# Antibody Fv variants against bacterial enamine deaminase RidA

The binder, an antibody Fv, covers a surface of the bacterial enamine deaminase RidA made up of an exposed helix, neighboring loops and strands, and a charged segment near the C-terminus. All structures and effects on binding described here are computed, and none has been tested experimentally.

Target sequence: MPEIIKVKSGNLTEETSSYSRLVVAGDTIYVSNTAGRNYVTRELPEDVAGQARQALKNIEGALASVGASLRDVVRIRIFVPDRQDKEIVNRIIGETFKGIDPANTTLCTPLGKLELKVEFEVTAYRRRKPDEPEHRFAITLG

Starting design: VH: QITLKESGPTLVKPTQTLTLTCTVSGFSLTKPNVHWIRQPPGKALEWLGVIGGLQWAYYNAAFMSRLTITKDNSKNQVVLTMNNMDPVDTATYYCARGPGYNLALIYWGQGTLVTVSS VL: DIQMTQSPSSLSASVGDRVTITCKASQDIFRGLAWYQQKPGKAPKLLIYDASSRQTGVPDRFSGSGYGTDFTFTISSLQPEDIATYFCQQANFLPFTFGQGTKLEIK

This is the structural model for those sequences.
Amino acid sequence: MPEIIKVKSGNLTEETSSYSRLVVAGDTIYVSNTAGRNYVTRELPEDVAGQARQALKNIEGALASVGASLRDVVRIRIFVPDRQDKEIVNRIIGETFKGIDPANTTLCTPLGKLELKVEFEVTAYRRRKPDEPEHRFAITLG
Amino acid sequence: QITLKESGPTLVKPTQTLTLTCTVSGFSLTKPNVHWIRQPPGKALEWLGVIGGLQWAYYNAAFMSRLTITKDNSKNQVVLTMNNMDPVDTATYYCARGPGYNLALIYWGQGTLVTVSS
Amino acid sequence: DIQMTQSPSSLSASVGDRVTITCKASQDIFRGLAWYQQKPGKAPKLLIYDASSRQTGVPDRFSGSGYGTDFTFTISSLQPEDIATYFCQQANFLPFTFGQGTKLEIK
Repeated sequence: MPEIIKVKSGNLTEETSSYSRLVVAGDTIYVSNTAGRNYVTRELPEDVAGQARQALKNIEGALASVGASLRDVVRIRIFVPDRQDKEIVNRIIGETFKGIDPANTTLCTPLGKLELKVEFEVTAYRRRKPDEPEHRFAITLG
Repeated sequence: QITLKESGPTLVKPTQTLTLTCTVSGFSLTKPNVHWIRQPPGKALEWLGVIGGLQWAYYNAAFMSRLTITKDNSKNQVVLTMNNMDPVDTATYYCARGPGYNLALIYWGQGTLVTVSS
Repeated sequence: DIQMTQSPSSLSASVGDRVTITCKASQDIFRGLAWYQQKPGKAPKLLIYDASSRQTGVPDRFSGSGYGTDFTFTISSLQPEDIATYFCQQANFLPFTFGQGTKLEIK
């Protein structure tokens, strides 16, 4: 029977817009779309690379709050308003998730405020056996 | 093979700063969380804090005013710094790797005993 | 912080006995509970995760059960090598917290 756990960060918008920082449903963890604003200092880096790195750090903290890490991420969705920023963001994602290799969606789309240059949504999946290796295969698509 | 090993001084005087290093092998620090835990002689384990691959860190509230955890991914090292040591801080200090949600700490260092006395 | 209350704090039993240790969480941790064995001078060794799943290489005589706040750890037939201290830990939420331990001795 799947358990449901809802975690909030104390951020006011979670209360006023009725959402959680993350939701655990059984073995799956859904992390809300996450911007590059520091949760303590409220600082927002001016450039997209700084925002992307801070957003990933925020996601890491959210996952850690329920005992998970970046290595548990199976899907990332990338939201970047400016098409010209896509390559830089994808490079940062490639570095961060090397060897984790999640499923990936990238969209060029407006965000809720003009100063926001990137957001990420991740889904993570809990390992059932602590030391079980991943199964990896190569296929050829036609 | 995954290993973690704590190193640093075994004797510290009161008020001094403790610095312990956890050296890891068999995995990259860029992804998993690394935890610090201590155990005073004959007492329960106390969780001190955690650092993630992107350096997000979180500390036990009882220690957060004097505790810092940092890391250097290129050196495979996680560093614990604890200021203003007191004899009650005498304990075996461990670093450990957390595997993920709903999973316990499977990989532990051997531990290092730190004695705080004048 | 989620408090983990473990009982008993010490236990004396004979080889072959069934041993039961309990652990209670101050709030719902679902199945996010682990049991560790610790021998003197050694790091803890994980025995049980997710309340009831045995770690690889752990003998069948060790088992766990529970959900929510009330958890039980059982050794079905105590062996001489099982002399140790046993700890529970909640692994669902930071900060991680541990039970105070149960020292197990052979009569």

Numbering is sequential along each chain. Binder residues are marked VH or VL, and unmarked residues belong to the target. Each variant is made from and compared with the template, the best design so far.

1. VH G52Y/W56Q changes CDR-H2, where VH Gly52 grazes target Glu60, while VH Trp56 lies against helix residues Lys57, Glu60, Gly61 and Ala64 and bonds to Glu60 through its backbone. The variant underperforms in silico. No reliable binding pose emerges; crowding at the glycine site and loss of the broad indole ring are both plausible causes.

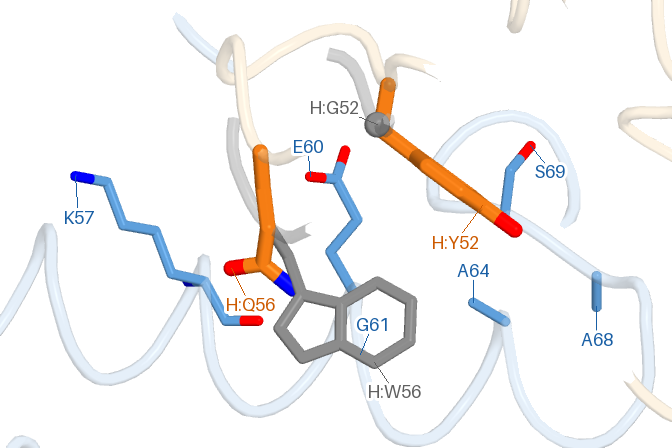
VH G52Y/W56Q, with old side chains in gray, new ones in orange and target residues, including Lys57, Glu60 and Ala64, in blue. These views use one predicted model apiece and draw its polar contacts as dashes; some don't hold up in repeat predictions, and the text doesn't count them.

2. VH G52M/Y101K is combined with VL F93E. In the template, VH Gly52 lightly touches Glu60, VH Tyr101 of CDR-H3 brushes Asp72, Arg126 and Arg127, and VL Phe93 of CDR-L3 rests on Ile5. Predicted affinity decreases. The pose is uncertain, but a lysine near arginines, a carboxylate beside isoleucine or bulk at VH 52 could each be costly.

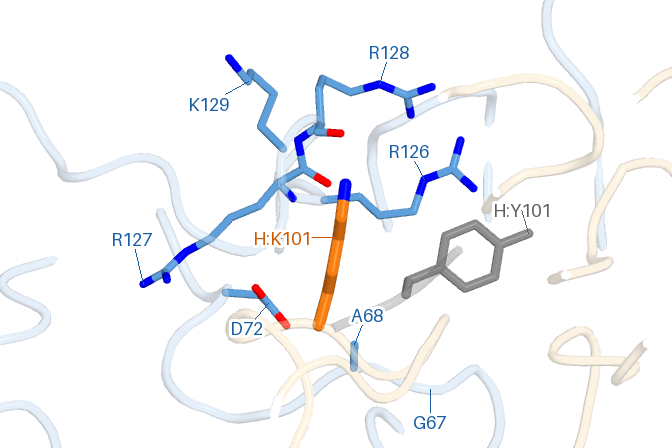
VH Y101K overlaid on the template pose, with target Asp72, Arg126 and Arg127.

3. VH I106Q is paired with VL T56Q/L94R. VH Ile106 of CDR-H3 sits against Pro130 and Asp131, and VL Thr56 of CDR-L2 skims Lys129 and Asp131. VL Leu94 covers Ala64 and Ser65, sharing a backbone hydrogen bond with the latter. The combination is computed to be unfavorable. Its contacts are unresolved, though arginine may suit this small, uncharged patch less well than leucine.

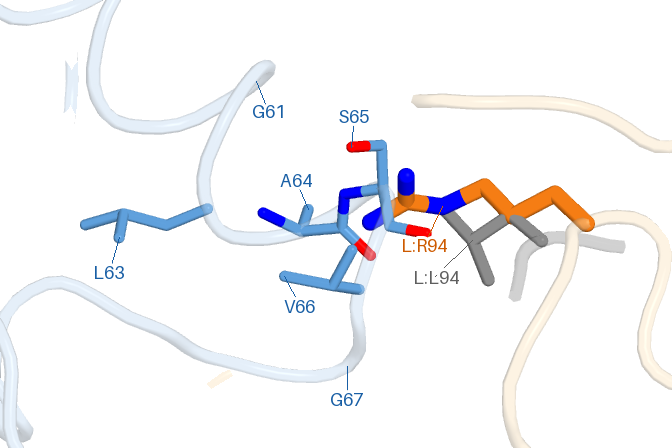
VL L94R overlaid on the template pose, with target Ala64, Ser65 and Val66.

4. VH I106D alone puts a carboxylate in place of the isoleucine lying against Pro130 and Asp131. The modelled interaction gets weaker, and the Fv has no well-defined placement. Lost nonpolar contact or repulsion from Asp131 may be responsible, at least on this template.

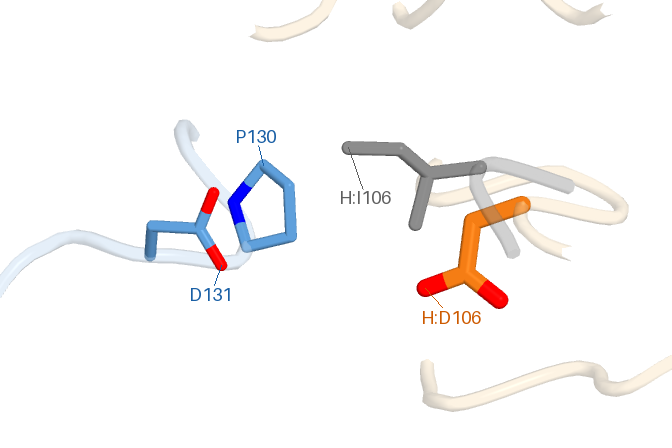
VH I106D with target Pro130 and Asp131.

5. VH W56F shrinks the aromatic side chain that spans Lys57, Glu60, Gly61 and Ala64. This variant is expected to be a weaker binder. No dependable pose is obtained, but glycine and alanine leave a shallow patch on the helix, which an indole probably covers better than a phenyl ring.

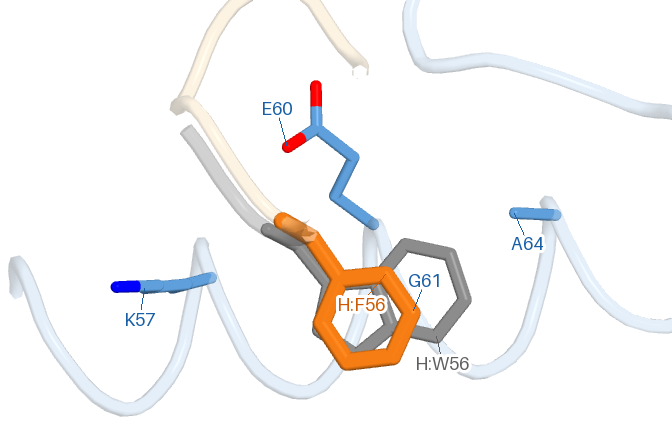
VH W56F with target Lys57, Glu60, Gly61 and Ala64.

6. VH N33D/G53D is combined with VL R31L. VH Asn33 of CDR-H1 hydrogen-bonds to the Ala68 backbone, the VH Gly53 backbone bonds to Glu60, and VL Arg31 of CDR-L1 forms a salt bridge with Asp27 while lying near Arg128. Predicted affinity decreases. The geometry is unsettled; possible causes include added negative charge near Glu60 and removal of the salt bridge.

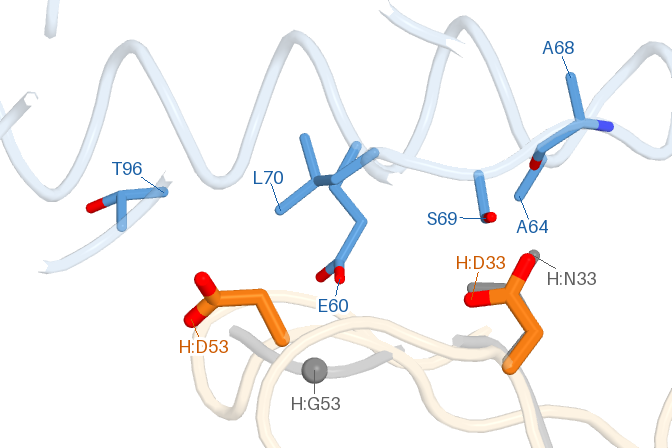
VH N33D/G53D overlaid on the template pose, with target Glu60, Ala68 and Leu70.

7. VH P99Q with VL N92L alters two loosely engaged CDR3 residues. VH Pro99 just reaches Arg71, and VL Asn92 skirts Glu3, Ile5 and Ser65 to Gly67. The pair underperforms in silico and yields no trustworthy pose. Removing proline may loosen CDR-H3, but the two effects cannot be separated.

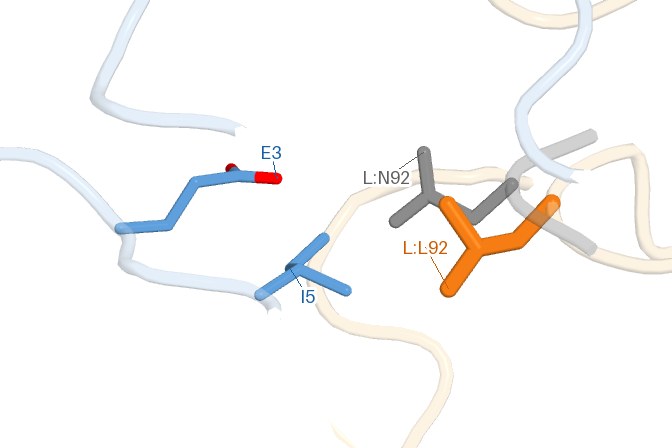
VL N92L with target Glu3 and Ile5.

8. VH K31Y is combined with VL N92L/F93I. VH Lys31 of CDR-H1 lies against Arg71 and Ile100 and hydrogen-bonds to the Lys98 backbone; VL Asn92 makes only glancing contacts, and VL Phe93 rests on Ile5. Predicted affinity increases greatly, and the variant becomes the template. VH Tyr31 keeps the lysine's contacts, VL Leu92 takes over Ile5, and VL Ile93 meets Val7 and Ser65. CDR-H3 gains contact with Val66 and Lys129, although the salt bridge from VL Arg31 to Asp27 is lost. Removing a positive charge beside Arg71 and covering more nonpolar strand surface may both help, but no mutation can be credited alone.

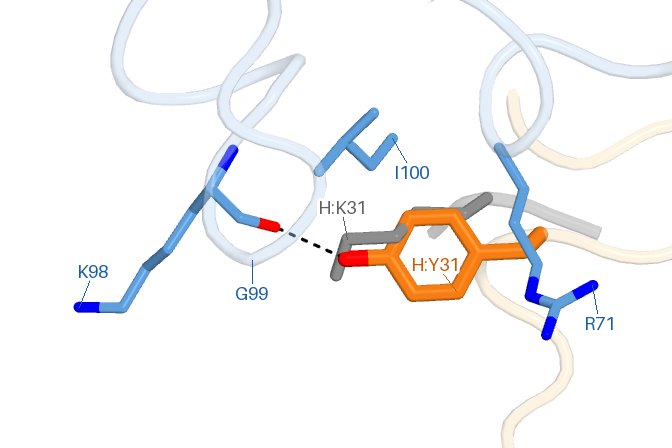
VH K31Y with target Arg71, Lys98, Gly99 and Ile100.

9. VH G100P/Y107R changes CDR-H3, where VH Gly100 lightly touches Gly67 to Ser69 and Asp72, and VH Tyr107 grazes Pro130. The modelled interaction gets weaker. VH Pro100 remains only marginally engaged, and VH Arg107 finds no stable partner. These small contact changes explain little, though proline may restrict the loop's shape.

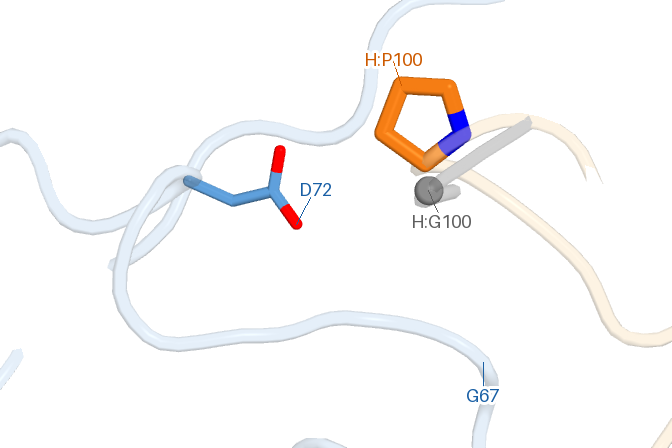
VH G100P with target Gly67 and Asp72.

10. VH I106D with VL I93L replaces two isoleucines, the first resting on Pro130 and the second on Val7 and Ser65. The variant outperforms the template in silico, and both mutations are carried forward. Their own contacts do not explain this: VH Asp106 sits near the like-charged Asp131, and VL Leu93 only brushes Val7, Ser65 and Val66. Elsewhere, VH Arg97 gains a salt bridge with Asp131, and the backbones of VH Tyr31 and VH Gln55 bond to Ser69 and Glu60, respectively, while VH Tyr101 loses contacts. A wider rearrangement may be responsible, and the contrast with variant 4 suggests that the aspartate's effect depends on its surroundings.

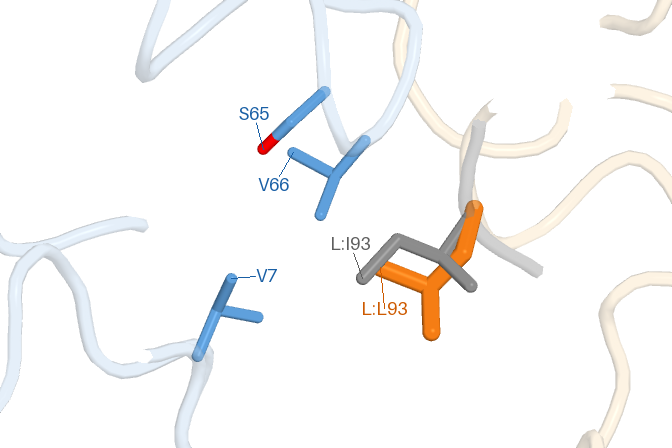
VL I93L with target Val7, Ser65 and Val66.

11. VH G52F adds an aromatic ring at the CDR-H2 glycine that grazes Glu60. It is computed to be strongly unfavorable, with no reliable pose. Together with variants 1 and 2, this suggests that a large side chain here keeps the adjacent backbone from reaching Glu60.

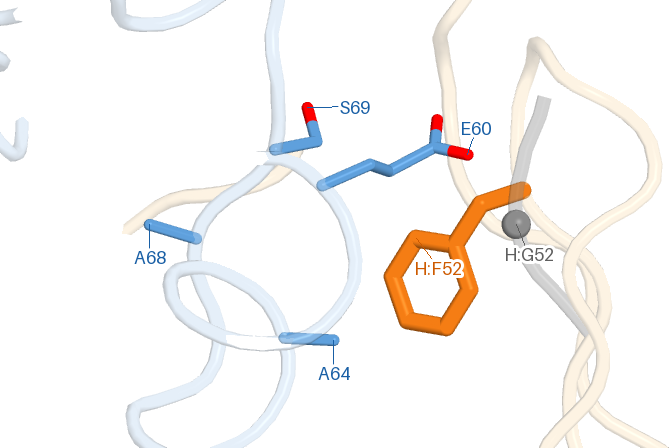
VH G52F with target Glu60, Ala64, Ala68 and Ser69.

12. VH Y31R/L54N is combined with VL F30L. VH Tyr31 engages Ser69, Arg71, Lys98 and Ile100; VH Leu54 nestles among Leu56, Glu60, Leu70 and Thr96; and VL Phe30 covers Glu3 and Ile5. The result is expected to be a much weaker binder. Its contacts cannot be assigned, but positive charge beside Arg71, an amide in a largely nonpolar site and reduced cover of Ile5 could all contribute.

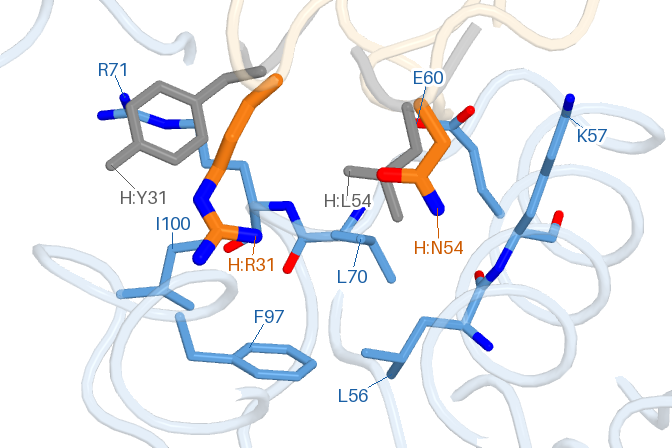
VH Y31R/L54N overlaid on the template pose, with target Leu56, Leu70, Arg71 and Ile100.

13. VL R31D reverses the charge of a residue that now forms salt bridges with Glu3 and Asp27 and lies near Arg126. Predicted affinity decreases. VL Asp31 holds no lasting contact, and VH Leu103 loses touch with Arg126. The salt bridges probably matter more than any repulsion from Arg126.

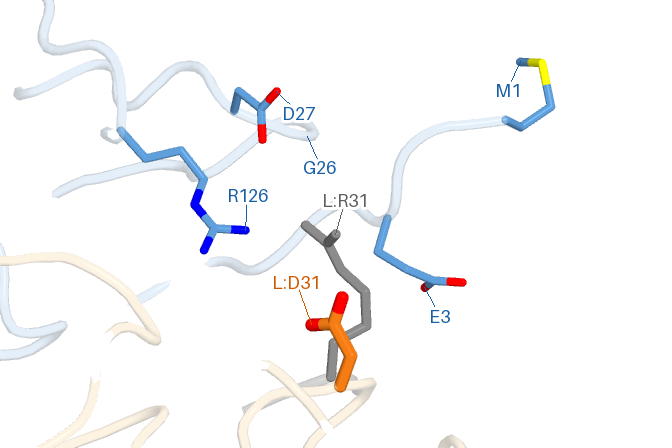
VL R31D with target Glu3, Asp27 and Arg126.

14. VH P32Y replaces a CDR-H1 proline that scarcely reaches Ser69. The modelled interaction gets stronger, and the mutation joins the template. VH Tyr32 lies against Arg71, which also gains a hydrogen bond to the VH Pro99 backbone. In addition, VH Asp106 meets Pro130 and VL Arg31 bonds to the Gly26 backbone, while VH Tyr101 loses a hydrogen bond to Glu3. Aromatic rings pair well with arginine, which likely contributes to the gain.

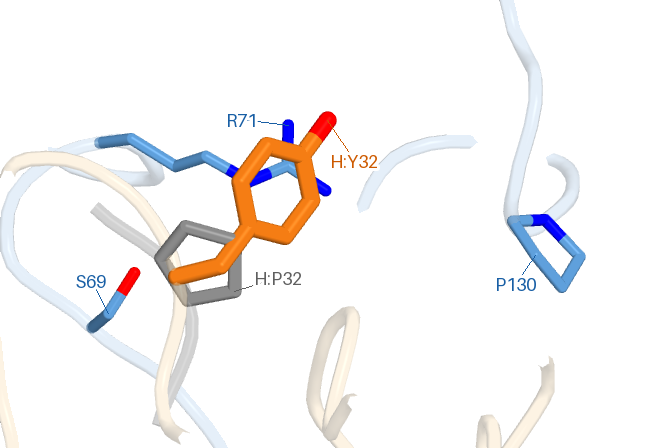
VH P32Y with target Ser69, Arg71 and Pro130.

15. VH Y31D/Y101R is combined with VL R31D. VH Tyr31 contacts Ser69, Arg71, Lys98 and Ile100, VH Tyr101 lies against Val24, Ile29, Val66 and Arg126, and VL Arg31 pairs with Glu3 and Asp27. The variant underperforms in silico. VH Asp31 keeps Ser69 and Arg71 but loses Lys98 and Ile100, and VL Asp31 faces the like-charged Glu3. VH Arg101 retains the tyrosine's packing and adds a salt bridge with Glu3, though close to Arg126. Losses at the two aspartates may outweigh anything the arginine adds.

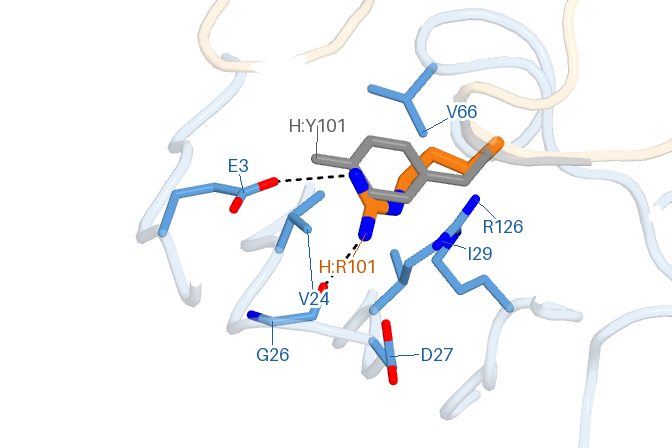
VH Y101R with target Glu3, Val24, Ile29, Val66 and Arg126.

The best design overall is variant 14, which carries VH K31Y/P32Y/I106D and VL N92L/F93L and is predicted to be a much stronger binder than the start.

Final design: VH: QITLKESGPTLVKPTQTLTLTCTVSGFSLTYYNVHWIRQPPGKALEWLGVIGGLQWAYYNAAFMSRLTITKDNSKNQVVLTMNNMDPVDTATYYCARGPGYNLALDYWGQGTLVTVSS VL: DIQMTQSPSSLSASVGDRVTITCKASQDIFRGLAWYQQKPGKAPKLLIYDASSRQTGVPDRFSGSGYGTDFTFTISSLQPEDIATYFCQQALLLPFTFGQGTKLEIK

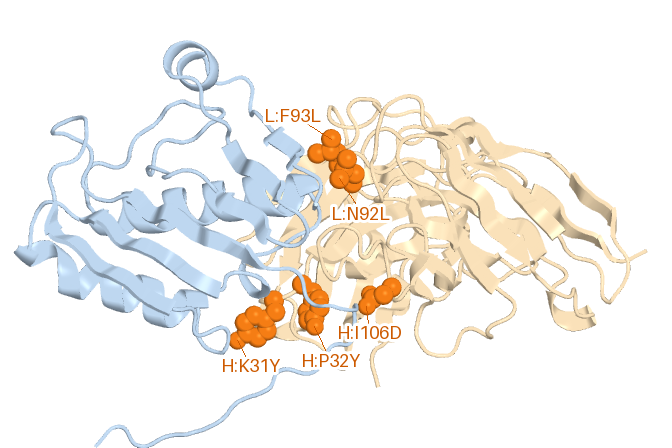
The final complex, with the target in pale blue, the binder in pale orange and side chains that differ from the start as orange spheres.

The predictions favor a binder whose CDR-H2 backbone approaches Glu60 closely, with glycine at VH 52, leucine at VH 54 near Leu56 and Leu70, and tryptophan at VH 56 across the helix. They also favor tyrosines at VH 31 and VH 32 around Arg71, and arginine at VL 31 to pair with Glu3 and Asp27. Nonpolar side chains at VL 30 and VL 92 to 94 appear to suit the surface around Ile5 and Ser65, and VH 101 supplies a large side chain over Val24, Ile29 and Val66. The evidence for these nonpolar VL positions, and for VH 31, 54 and 101, comes only from combined mutations.

The models disfavor bulk at VH 52, a smaller side chain at VH 56 and negative charge at VL 31. Variants that introduce charge at VH 31, VL 93 or VL 94 also fare worse, while aspartate at VH 106 is accepted only alongside other changes.